The binder covers a broad surface of RimM, a ribosome maturation factor from Clostridia, where exposed strand edges and loops run between hydrophobic patches and acidic side chains.

Target sequence: MIEIGKILKAHGIRGGLKARLFSDNFSGFEERGYAYADAAGETRIEYTVERIAPPYMFIRIKGVETRNDAEKYEGVFLYLDRSELEELPKGEYYIADLIGLEVMDGEGGRLGRITDVLQHGAADVYVVKGERDFMFPALKRVIRDVDVGKGVMTVDAKALEEVAVYD

Starting binder, an 83-residue minibinder: MPDIAEILRRLARRNGVAALERMPHGLLKIIARDPQGRRRVFLLPLDPDYSDDEIVERIEALLESYRNKHYRLYRSPLYEYPQ

Predicted structure:
Amino acid sequence: MIEIGKILKAHGIRGGLKARLFSDNFSGFEERGYAYADAAGETRIEYTVERIAPPYMFIRIKGVETRNDAEKYEGVFLYLDRSELEELPKGEYYIADLIGLEVMDGEGGRLGRITDVLQHGAADVYVVKGERDFMFPALKRVIRDVDVGKGVMTVDAKALEEVAVYD
Amino acid sequence: MPDIAEILRRLARRNGVAALERMPHGLLKIIARDPQGRRRVFLLPLDPDYSDDEIVERIEALLESYRNKHYRLYRSPLYEYPQ
Repeated sequence: MIEIGKILKAHGIRGGLKARLFSDNFSGFEERGYAYADAAGETRIEYTVERIAPPYMFIRIKGVETRNDAEKYEGVFLYLDRSELEELPKGEYYIADLIGLEVMDGEGGRLGRITDVLQHGAADVYVVKGERDFMFPALKRVIRDVDVGKGVMTVDAKALEEVAVYD
Repeated sequence: MPDIAEILRRLARRNGVAALERMPHGLLKIIARDPQGRRRVFLLPLDPDYSDDEIVERIEALLESYRNKHYRLYRSPLYEYPQ
């Protein structure tokens, strides 16, 4: 089971809850309307979304109608099975699947492993730890191939050189 | 055209930013020091439409992102940018 969010606090007087979503797919969370309240997937909850304020969602859990009942959920993680996650189109990846990929230059050079993805600018930035640490933007002209199953990202060495920041 | 000197002045006092360097392809290199004095280097791809205020906000968020560990189910597309 994968953590998809956390219930933070009771919100309001009628059993509302403030939750933090660990995904950027807020509409998918709203449409699904269920999650598991334990890592074993033994406790299924049904919810509706009252308001979205990223990264927060304000939800109501079926059968939770008082603040006292809502307070029992404070600190509870929400889970889904990995197979219940949406399959992504080509050229789009979960950050969890990018972390740990070996970055290779296509000529036998191993450049290091992705340790972080930064999402603050006009393109995402991948952080690589290796013999030399560096960062580079996630551009189609730089990234030739991403094979999550084999754990490899292949880059164009010349294109990477133009945009990489070392140290 | 962002005013790099003004953006640096705003961030140096509050965020420990030591330098901002324009790179080719609309990229901004950010050099900052943490409270322990360690040098940290970051990269921010710029959109031509970003205002100076928006650039400051994005740099502030980038520098604070280490505290938010629960983003692994966020999606990362490959981009055509920068041009």

Every structure and outcome here is a model's prediction, and none has been tested by experiment. Substitutions are always in the binder, and each trial is compared with the baseline, the best design so far.

Q: We begin with R72→Y, R75→F and P82→E. Helical R72 bonds through its backbone to target I95 and A96, loop residue R75 forms a salt bridge with target D24, and P82 has no steady partner. Should we expect to keep, gain or lose binding?

A: Likely to lose a great deal. No reliable pose emerges. A ring may fit poorly at 75, but the three substitutions cannot be separated.

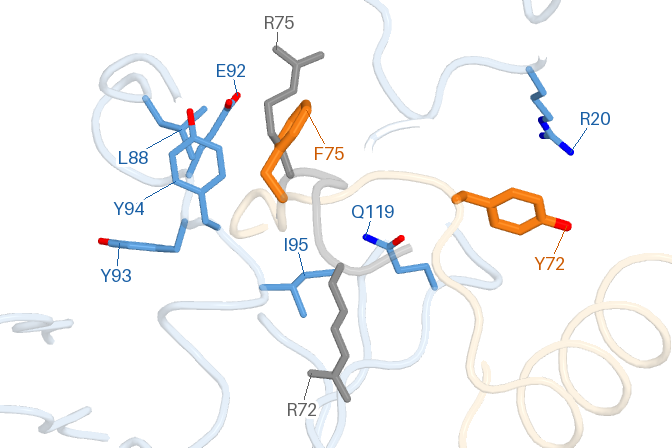
R75→F and R72→Y near target E92, Y94 and I95, with old side chains gray, new ones orange and target residues blue. Each close-up shows one of several predicted models, with close polar atoms joined by dashes; the text follows the consensus of the predictions, so the two can differ.

Q: Next come L44→P, A61→R and Y71→H. Strand residue L44 rests on target H120 and G121, helical A61 grazes target H120, and helical Y71 hydrogen-bonds to target D116. Stronger or weaker?

A: Predicted weaker, with no trustworthy pose. Proline lacks a backbone NH and may disturb the strand.

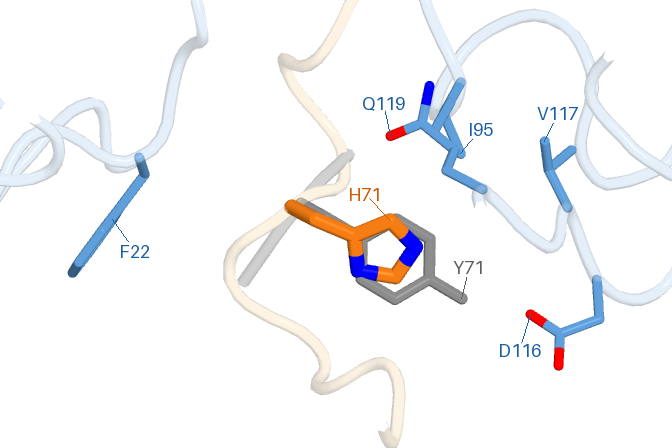
Y71→H near target I95, D116 and Q119.

Q: Strand residue L27 contacts target P137 and V163, helical H70 lies against target F22, and R75 pairs with target D24. With L27→F, H70→F and R75→H, does the hold change?

A: Yes, it is predicted to loosen. The binder cannot be placed with confidence, so the cause stays open.

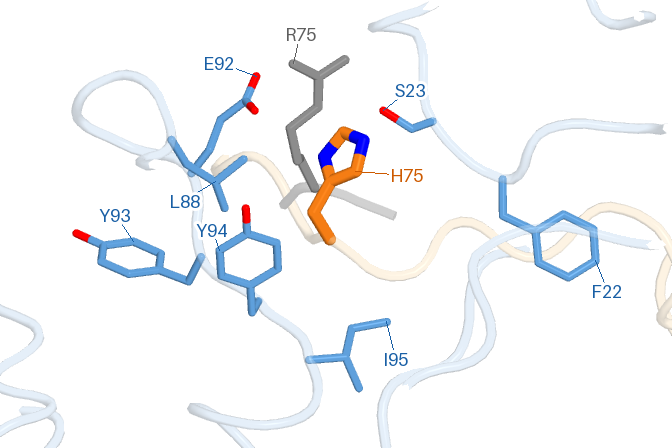
R75→H near target L88, E92 and Y94.

Q: Helical A61 and L62 sit by target H120, and Y71 touches target I95 and D116. What do we expect from A61→T, L62→T and Y71→R?

A: Likely a loss of binding. R71 hydrogen-bonds to target Q119, but the pose shifts and L27 and K29 lose their contacts. Threonines, branched near the backbone, may unsettle the helix.

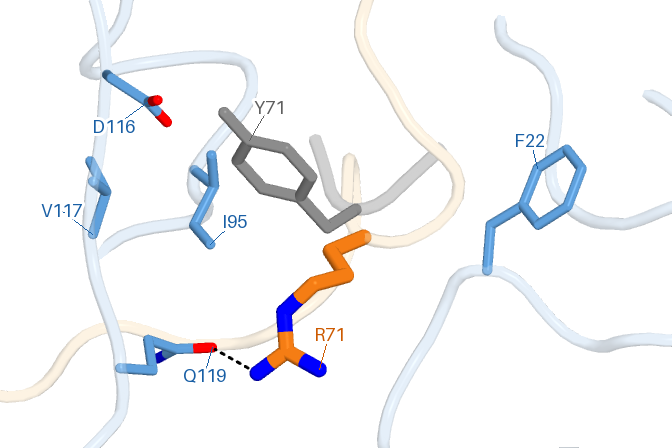
Y71→R near target I95, D116 and Q119.

Q: Strand residue F42 and helical S65 graze target L118, while loop residue N68 has no steady partner. Is the F42→Y, S65→I, N68→H variant stronger or weaker?

A: Neither; it is predicted to be on par. Y42 brushes target M135 and the others make no lasting contact, so probably little is at stake.

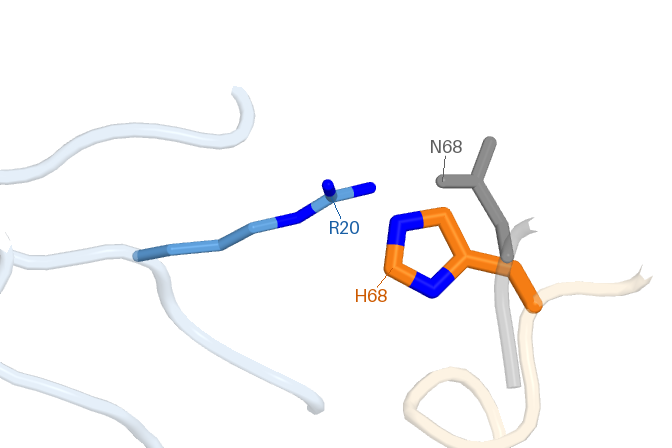
N68→H near target R20.

Q: Strand residue P45 bonds to the backbone of target A122, helical R58 to that of target H120, and H70 touches target F22. Do P45→I, R58→L and H70→F alter the hold?

A: Yes, it is predicted to weaken greatly, leaving no dependable pose. Leucine cannot make arginine's side-chain bond, and proline may have been shaping the backbone beside this target loop.

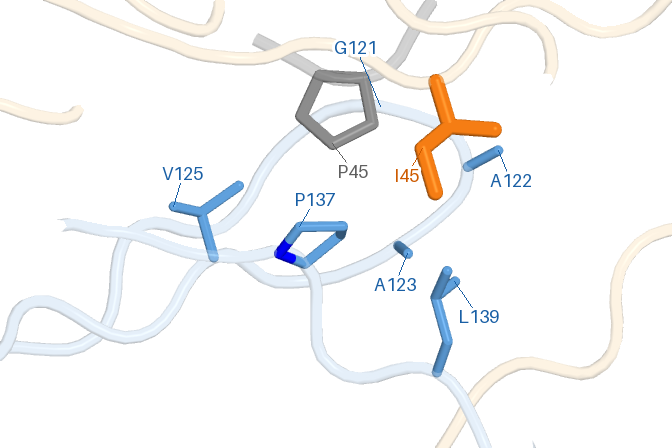
P45→I near target A122, A123 and V125.

Q: Consider K29→A, Y71→F and R75→Q. Strand residue K29 touches target V165, while Y71 and R75 engage target D116 and D24 respectively. Keep, gain or lose?

A: Likely to keep binding. In a shifted pose, F71 meets target R20, Q75 hydrogen-bonds to target S23 and E92, and R40 pairs with target D116. These contacts may offset the lost ones.

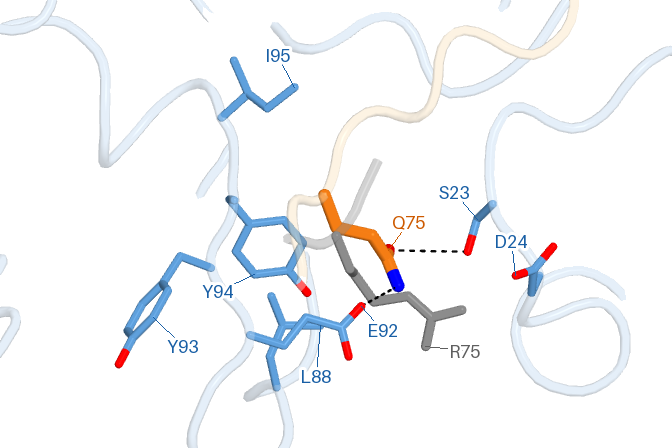
R75→Q near target S23, D24 and E92.

Q: R58 bonds to target H120, S65 grazes it, and R75 pairs with target D24. Do R58→L, S65→Y and R75→K make a stronger or weaker binder?

A: Weaker, by prediction. Y65 gains bonds to target D116 and V117, but L58 loses its bond and K75, though still positive, loses the salt bridge. The losses apparently outweigh the gains.

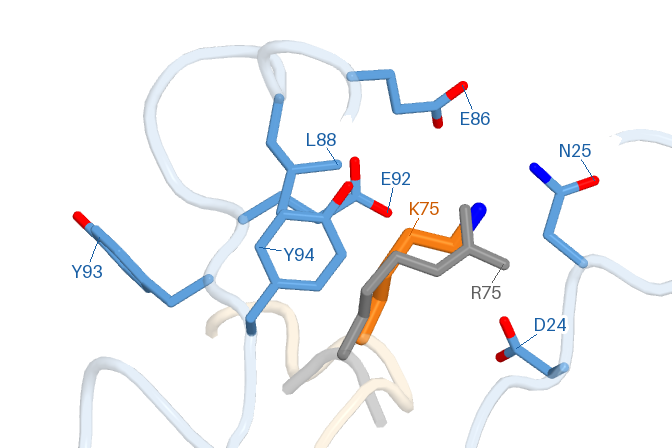
R75→K near target D24, L88 and Y94.

Q: H70 touches target F22 and Y71 touches target I95 and D116. Strand residue S76 pairs with the backbone of target Y93 and hydrogen-bonds to target D124 and Y126. Do H70→R, Y71→E and S76→R change the hold?

A: Yes, it is predicted to improve, and all three enter the baseline. The pose shifts: R76 bonds to the backbone of target F22 and lies against target S23 and D24, while H25 reaches target R141 and E162. Arginine may suit this acidic neighborhood, but R70 and E71 have no steady partners, and the contacts explain the gain poorly.

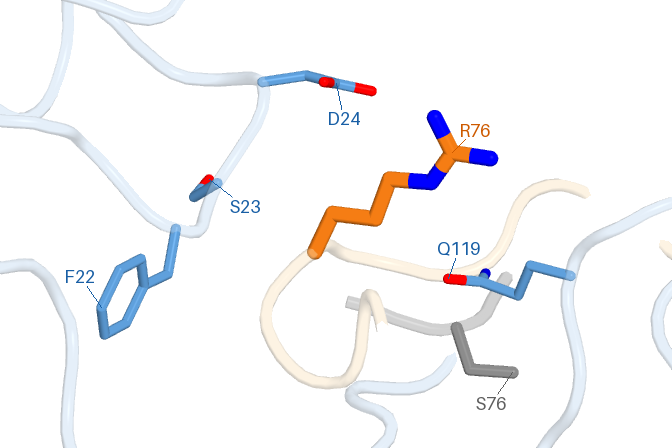
S76→R near target F22, S23 and D24, with the old binder overlaid on the new pose.

Q: L27 contacts target P137 and V163, R72 now grazes target D116, and strand residue P77 rests on target S23, L88 and Y94. What should L27→I, R72→W and P77→W do to binding?

A: They are likely to reduce it. I27 keeps its partners, W72 meets target F22 and W77 meets target E92. The bulky rings may drive the accompanying shift, which costs contacts at V41, F42 and P45.

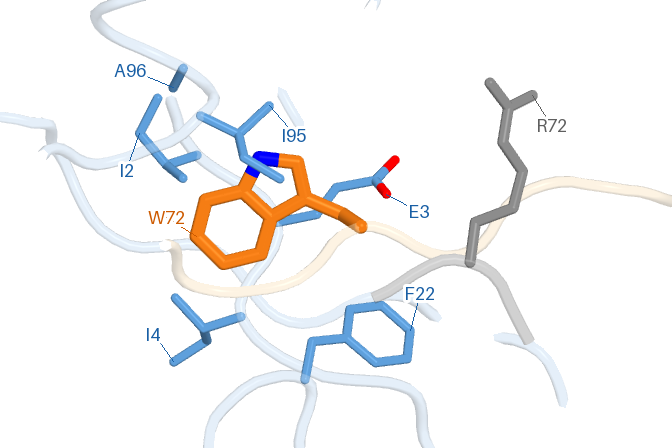
R72→W near target F22, I95 and A96, with the old binder overlaid on the new pose.

Q: Strand residue V41 contacts target V165 through D167, helical Y74 grazes target I95, and loop residue E80 grazes target G91 and E92. Is V41→L with Y74→L and E80→S stronger or weaker?

A: Predicted much weaker. L41 finds target V125, M135 and F136, L74 finds target Y94, and S80 brushes target A122. But the binder moves and H25 loses target R141, so the new packing may cost fit elsewhere.

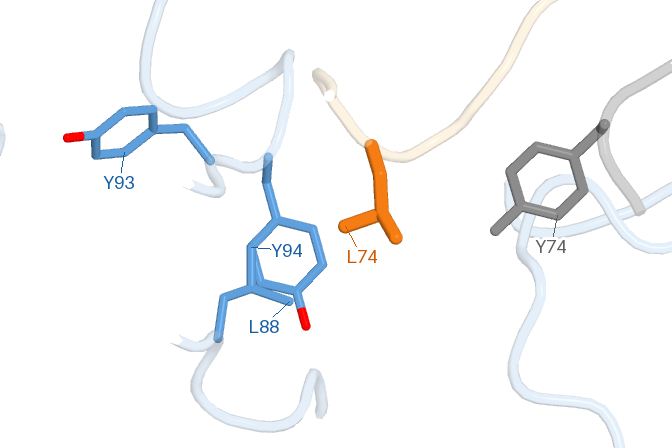
Y74→L near target L88, Y93 and Y94, with the old binder overlaid on the new pose.

Q: Strand residue P24 grazes target E162, R58 bonds to target H120, and P82 grazes target K140. Do P24→N, R58→H and P82→Q affect the hold?

A: Yes, the modelled hold loosens. H58 keeps the bond, and N24 and Q82 have no steady partners. H25 loses target R141 and E162, perhaps because the neighboring proline had positioned it.

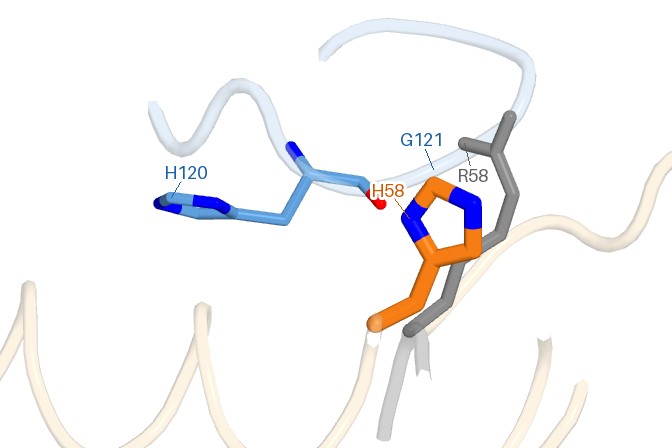
R58→H near target H120 and G121.

Q: Now take R39→Y, Y50→W and P77→S. Strand residue R39 grazes target Y166 and D167, loop residue Y50 meets target G121 and A122, and P77 rests on target L88 and Y94. Keep, gain or lose?

A: Likely to gain greatly, and all three join the baseline. Y39 has no steady partner, and W50 covers target G121 and A122. As the pose shifts, S77 makes the bonds S76 originally made, to target Y93, D124 and Y126. Its backbone NH and small hydroxyl plausibly let the strand pair one residue along, though this substitution is never tried alone.

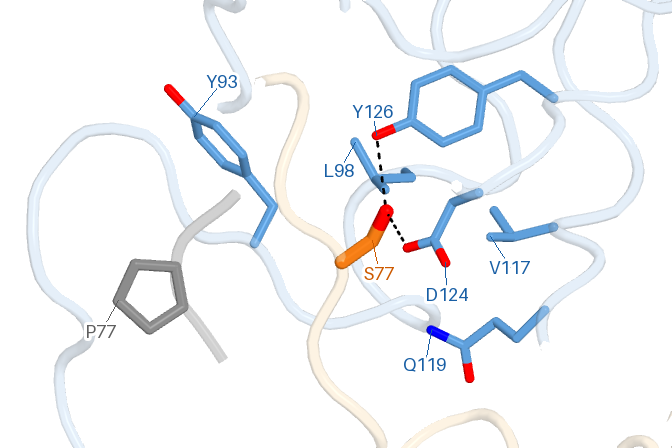
P77→S near target Y93, D124 and Y126, with the old binder overlaid on the new pose.

Q: Helical L73 now contacts target I2 and A96, Y74 nestles among target I4, L21, F22, L85 and Y94, and loop residue Y79 lies against target Y93, A138, I143 and V146. Stronger or weaker with L73→V, Y74→H and Y79→D?

A: Far weaker, by prediction. The pose moves and all three positions lose steady contact. Smaller or more polar side chains probably cannot fill these hydrophobic sites.

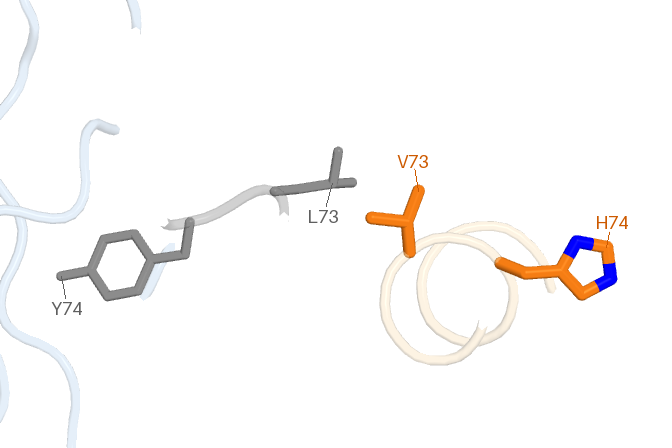
Y74→H and L73→V, with the old binder overlaid on the new pose and no target residue close enough to draw.

Q: R72 now forms a salt bridge with target D116, S77 bonds to target Y93, D124 and Y126, and E80 touches target K140. Do R72→W, S77→I and E80→D change the hold?

A: Yes, it is predicted to fall sharply. W72 moves to target E3, I77 loses serine's bonds, and D80 only brushes target K140. Nonpolar side chains seem poorly matched to the two aspartates.

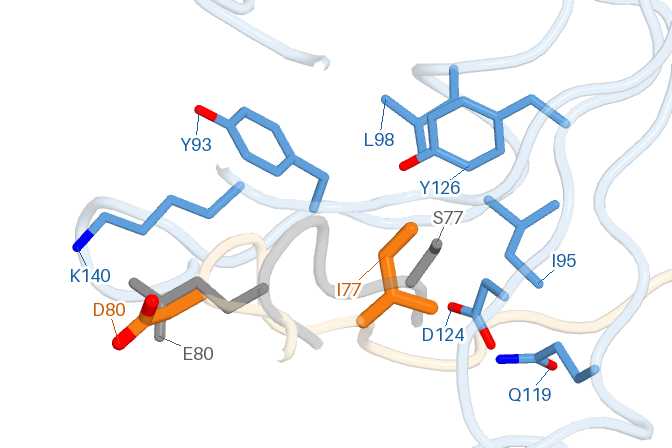
S77→I and E80→D near target Y93, D124, Y126 and K140.

Q: L27 contacts target P137 and V163, E80 touches target K140, and helical E71 now pairs with target R20, though close to the like-charged target E3. What do we expect of L27→V, E71→P and E80→M?

A: Likely a large loss of binding. M80 gains backbone bonds to target A138 and K140, but V27 loses target V163 and P71 loses the salt bridge. Proline may also distort the helix.

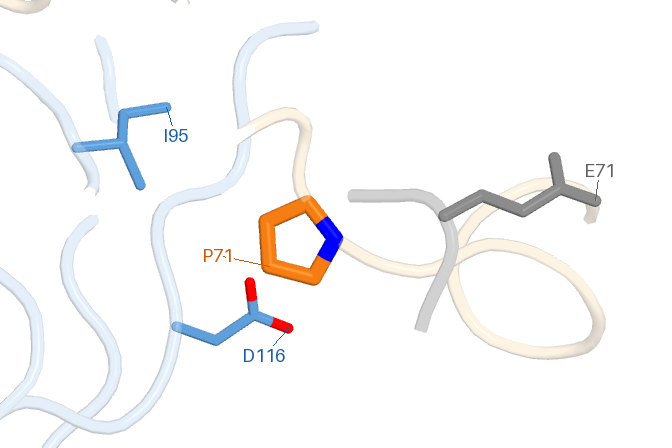
E71→P near target I95 and D116, with the old binder overlaid on the new pose.

Q: F42 rests on target L118, L73 contacts target I2 and A96, and P82 has no steady partner. Is the F42→W, L73→V, P82→I variant stronger or weaker?

A: Predicted far weaker. I82 finds target L139, and V73 keeps backbone bonding but no longer reaches target I2. W42 turns to target M135, perhaps displacing V41 and L43, which both lose it.

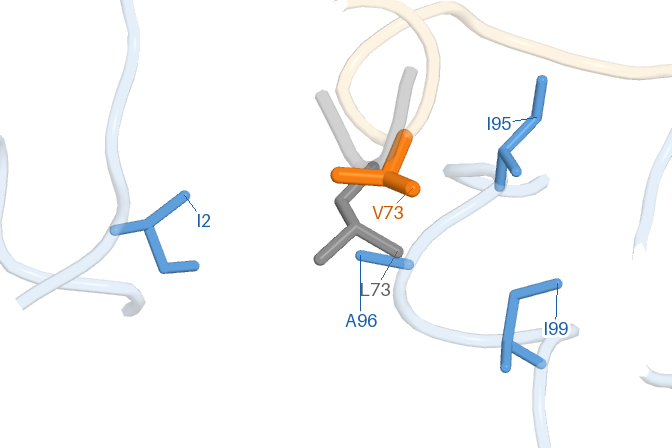
L73→V near target I2, I95 and A96.

The best design therefore carries R39→Y, Y50→W, H70→R, Y71→E, S76→R and P77→S. It is predicted to bind far better than the start, with a confidently modelled interface.

Final sequence: MPDIAEILRRLARRNGVAALERMPHGLLKIIARDPQGRYRVFLLPLDPDWSDDEIVERIEALLESYRNKRERLYRRSLYEYPQ

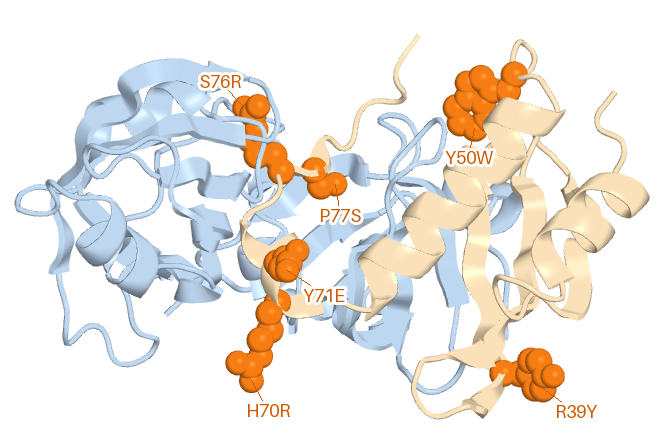
The final complex, with the target pale blue, the binder pale orange and side chains that differ from the start as orange spheres.

What does this target want? Substitutions came in groups, so single-position lessons are inferences. The predictions favor large hydrophobic side chains at binder 73, 74 and 79, leucine at the first and tyrosines at the others, covering the patches around target I2, F22 and I143. They favor serine at 77, pairing with target Y93 and bonding to target D124 and Y126. Charges should be complementary: E71 for target R20, R72 for target D116, and R76 for target D24 and E92.

Elsewhere, the favored design holds the target's H120–A123 loop with P45, W50 and R58, and covers target M135, P137, V163 and V165 with L27, V41 and L43. The predictions argue against shrinking the hydrophobic anchors, putting tryptophan at 72, placing bulky nonpolar groups at 77, or introducing proline into the contacting strand at 44 or helix at 71.